The target is a PIN domain-containing protein from archaea, and the binder is a 63-residue minibinder with two helices.

Target sequence: MIVIDTSALCKFLLKEEGWRDVVPYLQPESDVHAVDMLLTETTNVIWKNVRIYGNFGREDGEKLLGALELLVDKGVITIEENQKYLRRAFELSVEGGIAIYDALFIAQAEALHATLVTCDEKQGKIAEKLGVSVVLL

Starting binder sequence: MSYDEEDEEFAREFLRRVRRLLRNARDDGSSDEAVEQWIVAFVVFLVILEIIDMIRRRRRRRR

A model of the two together, with the target as the first chain:
Amino acid sequence: MIVIDTSALCKFLLKEEGWRDVVPYLQPESDVHAVDMLLTETTNVIWKNVRIYGNFGREDGEKLLGALELLVDKGVITIEENQKYLRRAFELSVEGGIAIYDALFIAQAEALHATLVTCDEKQGKIAEKLGVSVVLL
Amino acid sequence: MSYDEEDEEFAREFLRRVRRLLRNARDDGSSDEAVEQWIVAFVVFLVILEIIDMIRRRRRRRR
């Protein structure tokens, strides 16, 4: 069982360097989970790439959003409500000096006894210090 | 091998996995687990094709 965070999912969806390394963790045997913050943050990244950075046209942004929706709707990624982990995420964010948005993924991984899959080295080190197993991509 | 060729080879290798999972689902009498594995892999394959195609279009526009 894994929890995927926004950095790792965006590495795949935006075809960043090393994007193929994410694909093994999107397999059914990985039993992929995320908090619903993943949806908001990924959508925000797509929006910025269309409107702020100009990397994609609107139509391409809509296709990426559709891909995200498909991954969730077809059960590639199981989404949980972030409210379930809110109190624990607050505790971890205060203890670890990290934003609540990042702490939600760590709190979910802790509760599920799952491995956090992330591309953020700082996030990964903090999660490890808090006793969460990490795969850093 | 060029980046385009590497992407196509990766997609072809992943497609072979999708085809194998489909055969397993048909041979296993359509167990829920086998069908789910095939669906998940097929959806991931469709997303792989989409992101490869989008980046190819973007590379052509930038030149």

The site is mostly helical. Its hydrophobic residues include Phe12, Leu13, Trp19, Val23, Phe56, Leu64, Leu70, Leu71 and Val76, and its polar and charged ones include Lys15, Arg20, Gln27, Asn55, Asp60, Lys63 and Lys74. All structures and binding effects described here come from computation, not from experiment.

Each candidate is made from the incumbent, the best design so far, and compared with it. Mutated residues always belong to the binder, and the partners they touch belong to the target.

What happens with Arg17 to Leu and Gln37 to Glu? In the first helix, Arg17 hydrogen-bonds to the target's Gln27 and forms a salt bridge with Glu29. In the second, Gln37 rests against Pro28.

Prediction: A large loss. The candidate cannot be placed reliably on the target, so its contacts are unknown. Leucine can make neither of arginine's polar interactions, which may matter, but the two mutations are not separated here.

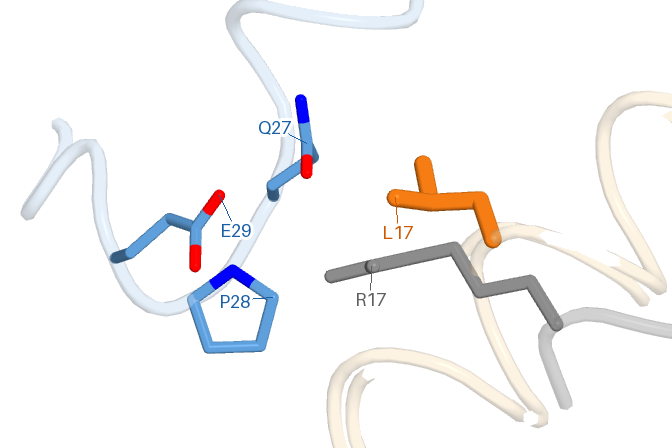
Arg17 to Leu near Gln27, Pro28 and Glu29, with the old side chain in gray, the new one in orange and target residues in blue. Each close-up shows one of several predicted models, with close polar atoms joined by dashes; the description keeps to bonds found in a majority of the models.

How does the binder fare with Glu6 to Leu, Ile48 to Met and Arg58 to Tyr? Glu6 grazes Arg20, while Ile48, in the second helix, lies against Phe12, Trp19 and Val23. Farther along, Arg58 hydrogen-bonds to Asn55 and touches Phe56.

Prediction: The candidate ranks far worse. Leu6 remains peripheral, and Tyr58 keeps both partners but loses the bond to the Asn55 backbone. Met48 retains only Trp19, suggesting that a flexible, unbranched chain fills this hydrophobic patch less well than isoleucine.

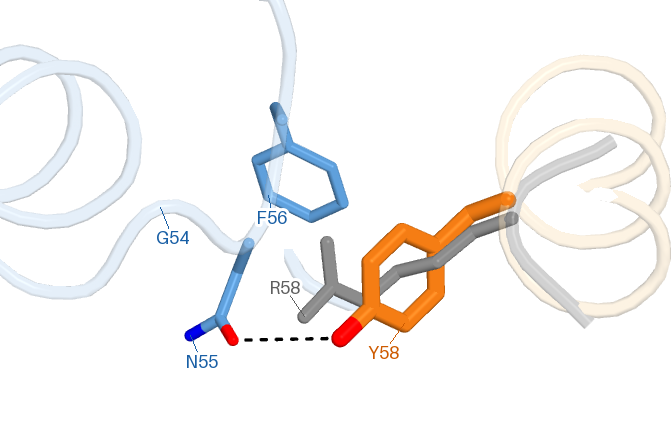
Arg58 to Tyr beside the target's Gly54, Asn55 and Phe56.

What follows from Arg59 to Phe and Arg62 to Lys, near the binder's C-terminus? Arg59 sits close to the like-charged Lys15, and Arg62 only brushes Asn55.

Prediction: Binding is predicted to be severely impaired, and no dependable complex emerges. Removing a repulsion might have been expected to help, so the old contacts do not explain this result.

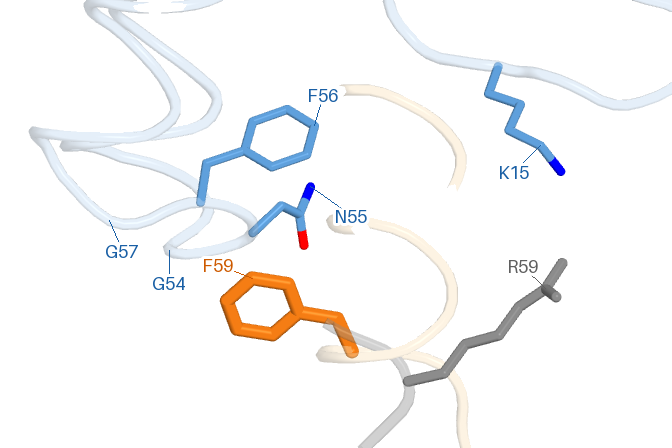
Arg59 to Phe, overlaid on the earlier design's pose, near the target's Lys15, Asn55 and Phe56.

What is the effect of Ile51 to Ala and Ile52 to Leu? Ile51, in the second helix, nestles among Phe12, Leu13 and Trp19, and its neighbor Ile52 also touches Trp19.

Prediction: This is expected to be a much weaker binder, with an uncertain position on the target. Alanine probably leaves a gap in the hydrophobic center of the interface, though Leu52 may share the responsibility.

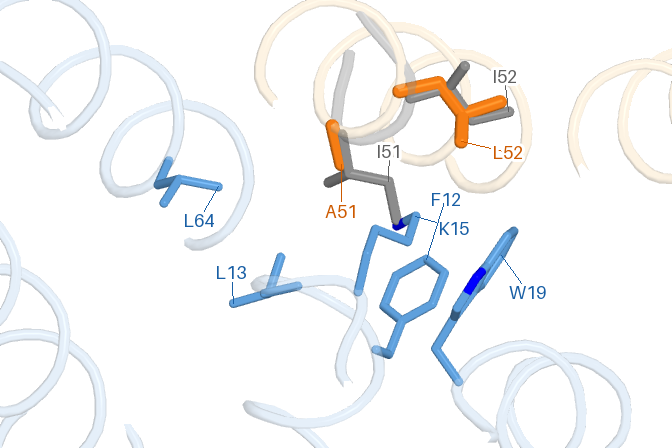
Ile51 to Ala and Ile52 to Leu among the target's Phe12, Leu13, Lys15, Trp19 and Leu64.

How do Tyr3 to Ile, Arg17 to Val and Arg58 to Trp work together? Tyr3 just reaches Arg20. Arg17 engages Gln27 and Glu29, and Arg58 engages Asn55 and Phe56.

Prediction: Predicted affinity is far lower. Ile3 stays marginal, and Trp58 still touches both partners and bonds to the Asn55 backbone. Val17 makes no lasting contact, and the binder's Phe14 also loses Gln27. A nonpolar residue at position 17 may leave this edge of the interface unanchored.

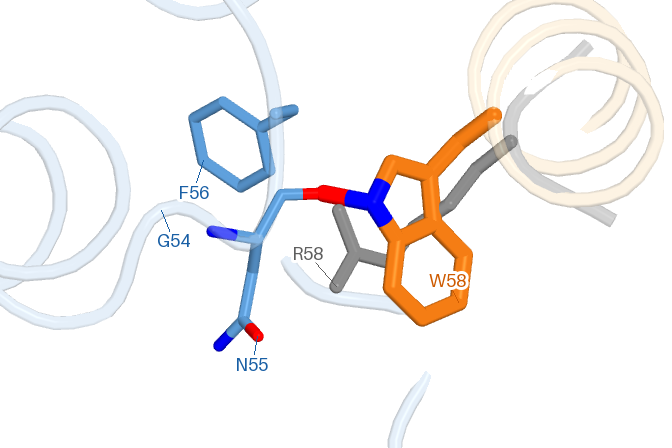
Arg58 to Trp next to the target's Gly54, Asn55 and Phe56.

What comes of Ile39 to Trp, Val43 to Tyr and Val44 to Ile, all in the second helix? Ile39 skims Lys74, Val43 fits against Leu70, Leu71, Lys74 and Val76, and Val44 meets Val76.

Prediction: The model gives a large loss. Ile44 adds Leu26, but Trp39 finds no stable partner and Tyr43 keeps only Lys74. The tyrosine ring is probably too bulky for the space that valine occupied.

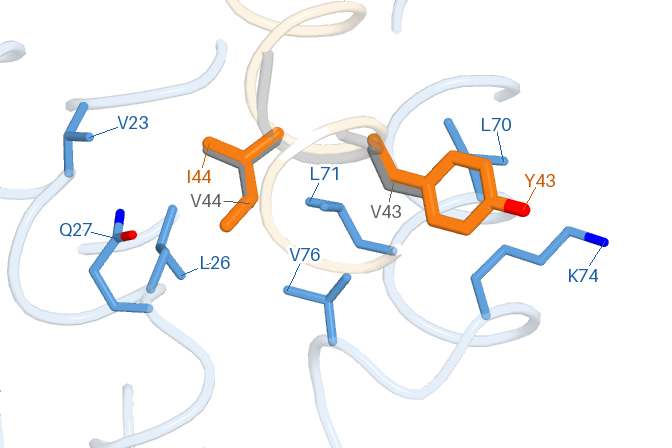
Val43 to Tyr and Val44 to Ile with the target's Leu26, Leu70, Leu71, Lys74 and Val76.

Where do Phe10 to Tyr, Glu50 to Phe and Arg62 to Pro leave the design? Phe10, in the first helix, covers Trp19, Arg20 and Val23. Glu50 lies against Lys63, and Arg62 is at the fringe of Asn55.

Prediction: It ranks far worse and has no trustworthy binding mode. Any of the mutations could contribute: tyrosine brings a hydroxyl toward a largely nonpolar patch, phenylalanine removes a negative charge beside a lysine, and proline can disrupt a helix.

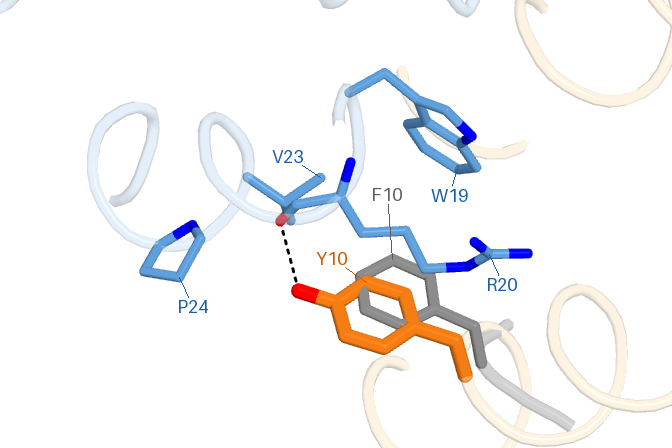
Phe10 to Tyr near the target's Trp19, Arg20, Val23 and Pro24.

What about Val40 to Ala and Ile55 to Val? Both sit in the second helix, where Val40 touches Pro28 and Val76, and Ile55 leans on Lys15.

Prediction: A large predicted loss results, and the model cannot settle on a complex. Alanine may be too short to span Pro28 and Val76, although the pairing leaves the cause open.

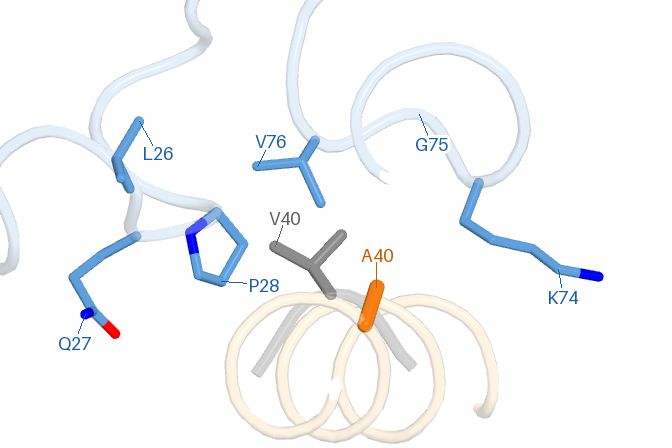
Val40 to Ala, overlaid on the earlier design's pose, near the target's Pro28, Lys74 and Val76.

How does Phe10 to Tyr perform alongside Ile55 to Ala? Phe10 contacts Trp19, Arg20 and Val23, while Ile55 contacts Lys15.

Prediction: The candidate is expected to be a far weaker binder, again without a reliable placement. Both candidates containing Tyr10 have fared badly, which casts suspicion on the added hydroxyl without isolating it.

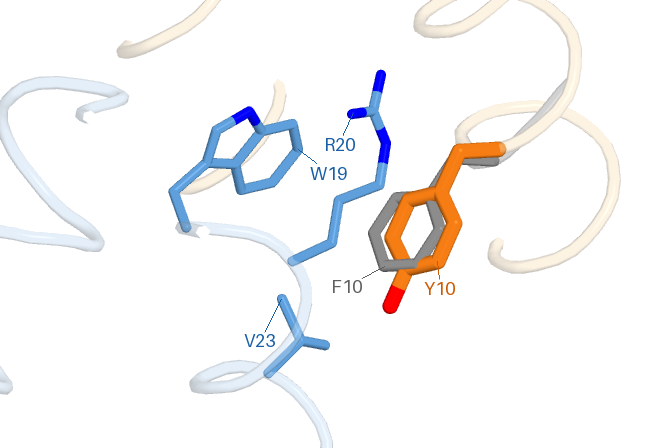
Phe10 to Tyr against the target's Trp19, Arg20 and Val23.

What happens with Arg17 to His, Val43 to Ala and Arg58 to His? Arg17 pairs with Gln27 and Glu29, Val43 touches Leu70, Leu71, Lys74 and Val76, and Arg58 holds Asn55 and Phe56.

Prediction: The candidate ranks better and becomes the incumbent. His17 keeps the Gln27 hydrogen bond without the salt bridge, and His58 bonds to the Asn55 backbone but gives up Phe56. Ala43 retains Leu70 and Lys74, while the binder's Ile39 and Leu46 now settle against Lys74 and Leu70, respectively. A smaller residue at position 43 may let the helix sit closer, but no mutation can be credited alone.

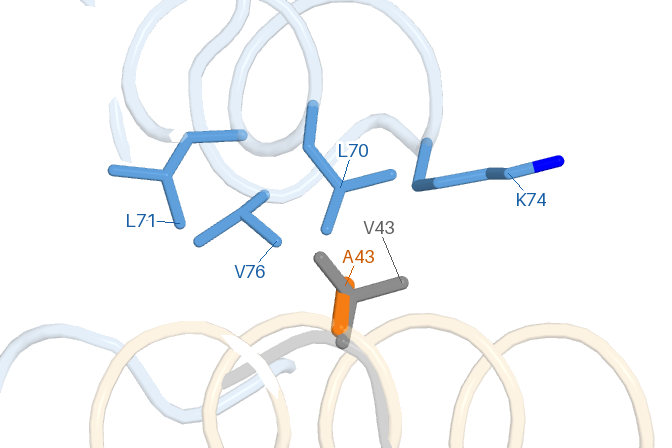
Val43 to Ala facing the target's Leu70, Leu71, Lys74 and Val76.

What do Glu36 to Arg, Met54 to Ile and His58 to Arg bring? Glu36 has no regular partner, Met54 lies against Phe56, Asp60 and Leu64, and His58 bonds to the Asn55 backbone.

Prediction: These mutations are predicted to improve binding, and the candidate takes over as incumbent. Arg36 grazes Pro28, Ile54 keeps methionine's partners, and the restored Arg58 bonds to Asn55 and regains Phe56. Isoleucine may fill the same space with less flexibility to lose, though arginine's longer reach could also contribute.

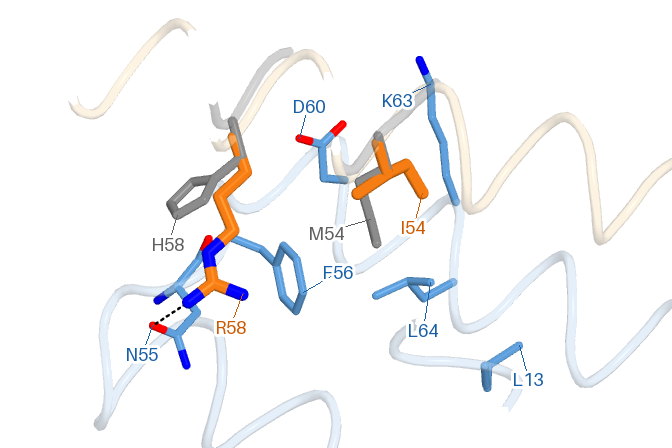
Met54 to Ile and His58 to Arg with the target's Asn55, Phe56, Asp60 and Leu64.

How does the new incumbent respond to Gln37 to Glu, Ala41 to Val and Ile51 to Leu? Gln37 touches Pro28, and Ala41 has no consistent contact. Ile51 now meets Lys15 as well as Phe12, Leu13 and Trp19.

Prediction: Predicted affinity is lower. Glu37 and Val41 both touch Pro28, but Leu51 loses Trp19, and the binder's Ile55 loses a contact it had acquired with Phe56. Leucine is the same size as isoleucine, so its different branching may be the problem.

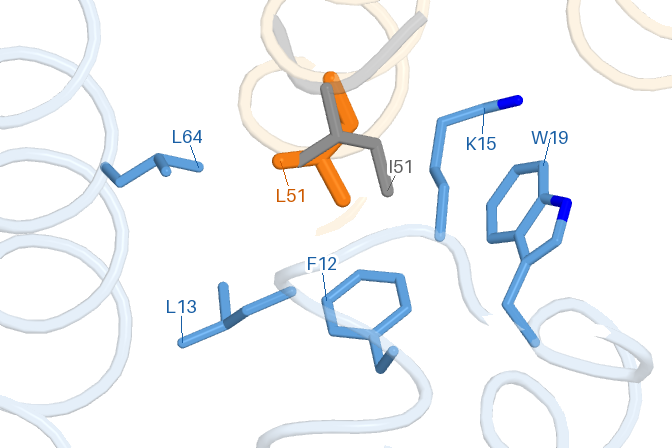
Ile51 to Leu among the target's Phe12, Leu13, Lys15 and Trp19.

What if Ile51 to Leu comes with Ser2 to Glu? Ser2, in the N-terminal loop, has no settled partner, whereas Ile51 touches Phe12, Leu13, Lys15 and Trp19.

Prediction: This candidate also ranks worse. Glu2 stays clear of the target, while the contacts of position 51 with Trp19 and of Ile55 with Phe56 disappear again. The repeated pattern strengthens the inference that isoleucine's shape suits this pocket.

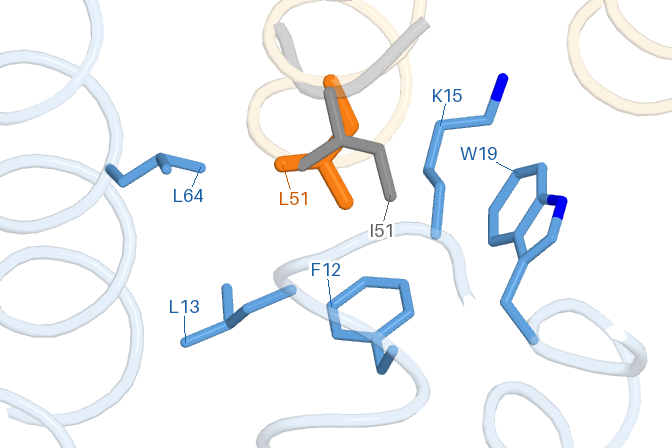
Ile51 to Leu with the target's Phe12, Leu13, Trp19 and Leu64.

What results from Asp7 to Gln, Val47 to Ala and Arg57 to Val? Asp7 forms a salt bridge with Lys15, and Val47 sits among Phe12, Ala67 and Leu71. Arg57 forms a salt bridge with Asp60, close to the like-charged Lys63.

Prediction: The predicted loss is large. Gln7 hydrogen-bonds to Trp19 instead, Ala47 keeps only Phe12, and Val57 loses touch with the target. Giving up both salt bridges and some central packing probably outweighs the new bond.

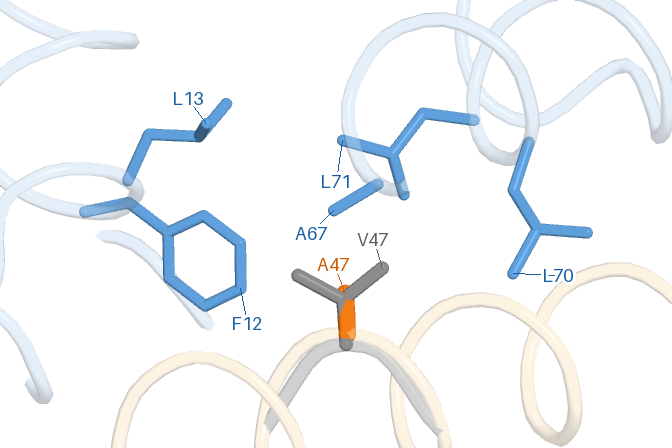
Val47 to Ala near the target's Phe12, Ala67, Leu70 and Leu71.

What do Gln37 to Glu and Trp38 to Tyr do? Gln37 rests on Pro28, and Trp38 makes no persistent contact.

Prediction: The ranking is essentially unchanged, and the incumbent stays. Glu37 still touches Pro28, and Tyr38 remains off the interface. Glutamate seems tolerated here, suggesting that the accompanying mutations drove the losses in earlier Glu37 candidates.

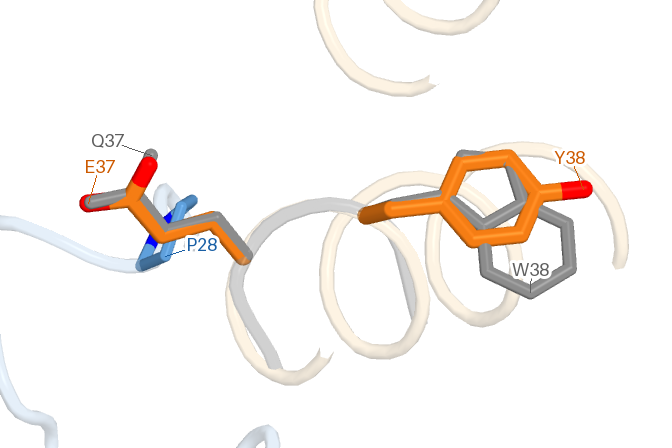
Gln37 to Glu and Trp38 to Tyr, shown with the target's Pro28.

How do Phe14 to Ile, Ile52 to Val and Arg58 to Lys compare? Phe14, in the first helix, touches Val23 and Gln27. Ile52 touches Trp19, and Arg58 bonds to Asn55 and lies against Phe56.

Prediction: Predicted affinity is about the same, so the incumbent is kept. Val52 holds on to Trp19, but Ile14 only skims Val23, and Lys58 only skims its partners. The binder's Val44 gains Leu26, which may compensate, or the weakened contacts may simply contribute little.

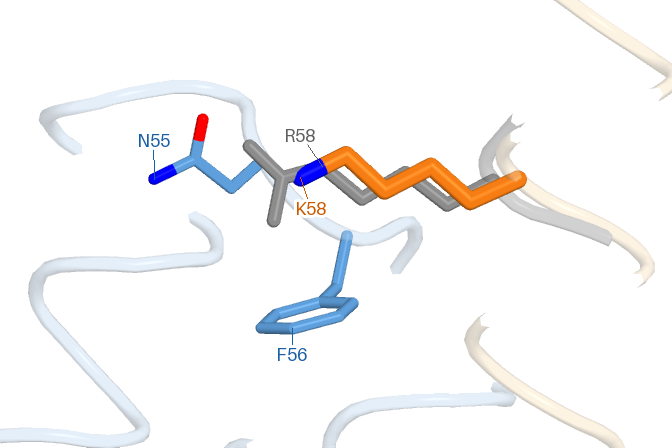
Arg58 to Lys beside the target's Asn55 and Phe56.

What is the effect of Ser30 to Gly and Ile55 to Ala? Ser30 sits in the loop between the helices with no stable partner, and Ile55 touches Lys15 and Phe56.

Prediction: A predicted gain makes this candidate the incumbent. Gly30 stays off the target, and Ala55 keeps Lys15 but not Phe56, so the contacts do not explain the improvement. Glycine may ease the turn, and alanine favors helices. The result also points toward Tyr10 in the earlier loss involving Ala55, although the surrounding sequence has since changed.

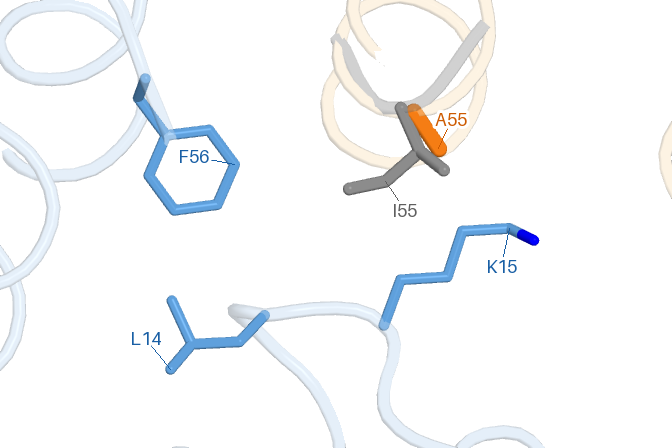
Ile55 to Ala near the target's Leu14, Lys15 and Phe56.

This is the best design overall. It ranks far better than the start, has a confidently predicted interface, and carries Arg17 to His, Ser30 to Gly, Glu36 to Arg, Val43 to Ala, Met54 to Ile and Ile55 to Ala.

Final binder sequence: MSYDEEDEEFAREFLRHVRRLLRNARDDGGSDEAVRQWIVAFAVFLVILEIIDIARRRRRRRR

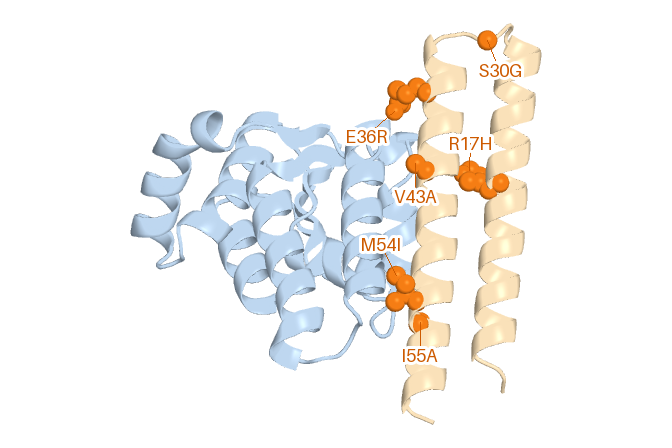
The final complex, with the target in pale blue, the binder in pale orange and the side chains that differ from the start as orange spheres.

For this target, the predictions favor a closely fitted hydrophobic face on the binder's second helix. Val47, Ile48 and Ile51 cover the target's patch around Phe12 and Trp19, with Val40 reaching Pro28 and Val76, and Ile54 reaching Phe56 and Leu64. The first helix adds Phe10 over Trp19 and Val23. Small residues are favored at binder positions 43 and 55.

Around this core, the favored design keeps the binder's Asp7 and Arg57 paired with the target's Lys15 and Asp60, and a hydrogen-bonding residue at position 17 facing Gln27. Arg58 bonds to the target's Asn55, though lysine appears tolerable, as do conservative changes at binder positions 37, 38 and 52.

The predictions argue against leucine at position 51 and, less directly, tyrosine at 10 or 43, methionine at 48, nonpolar residues at 17, and alanine at 40, 47 or 51. Because every candidate combined mutations, these preferences remain inferences, best supported where the same pattern recurred.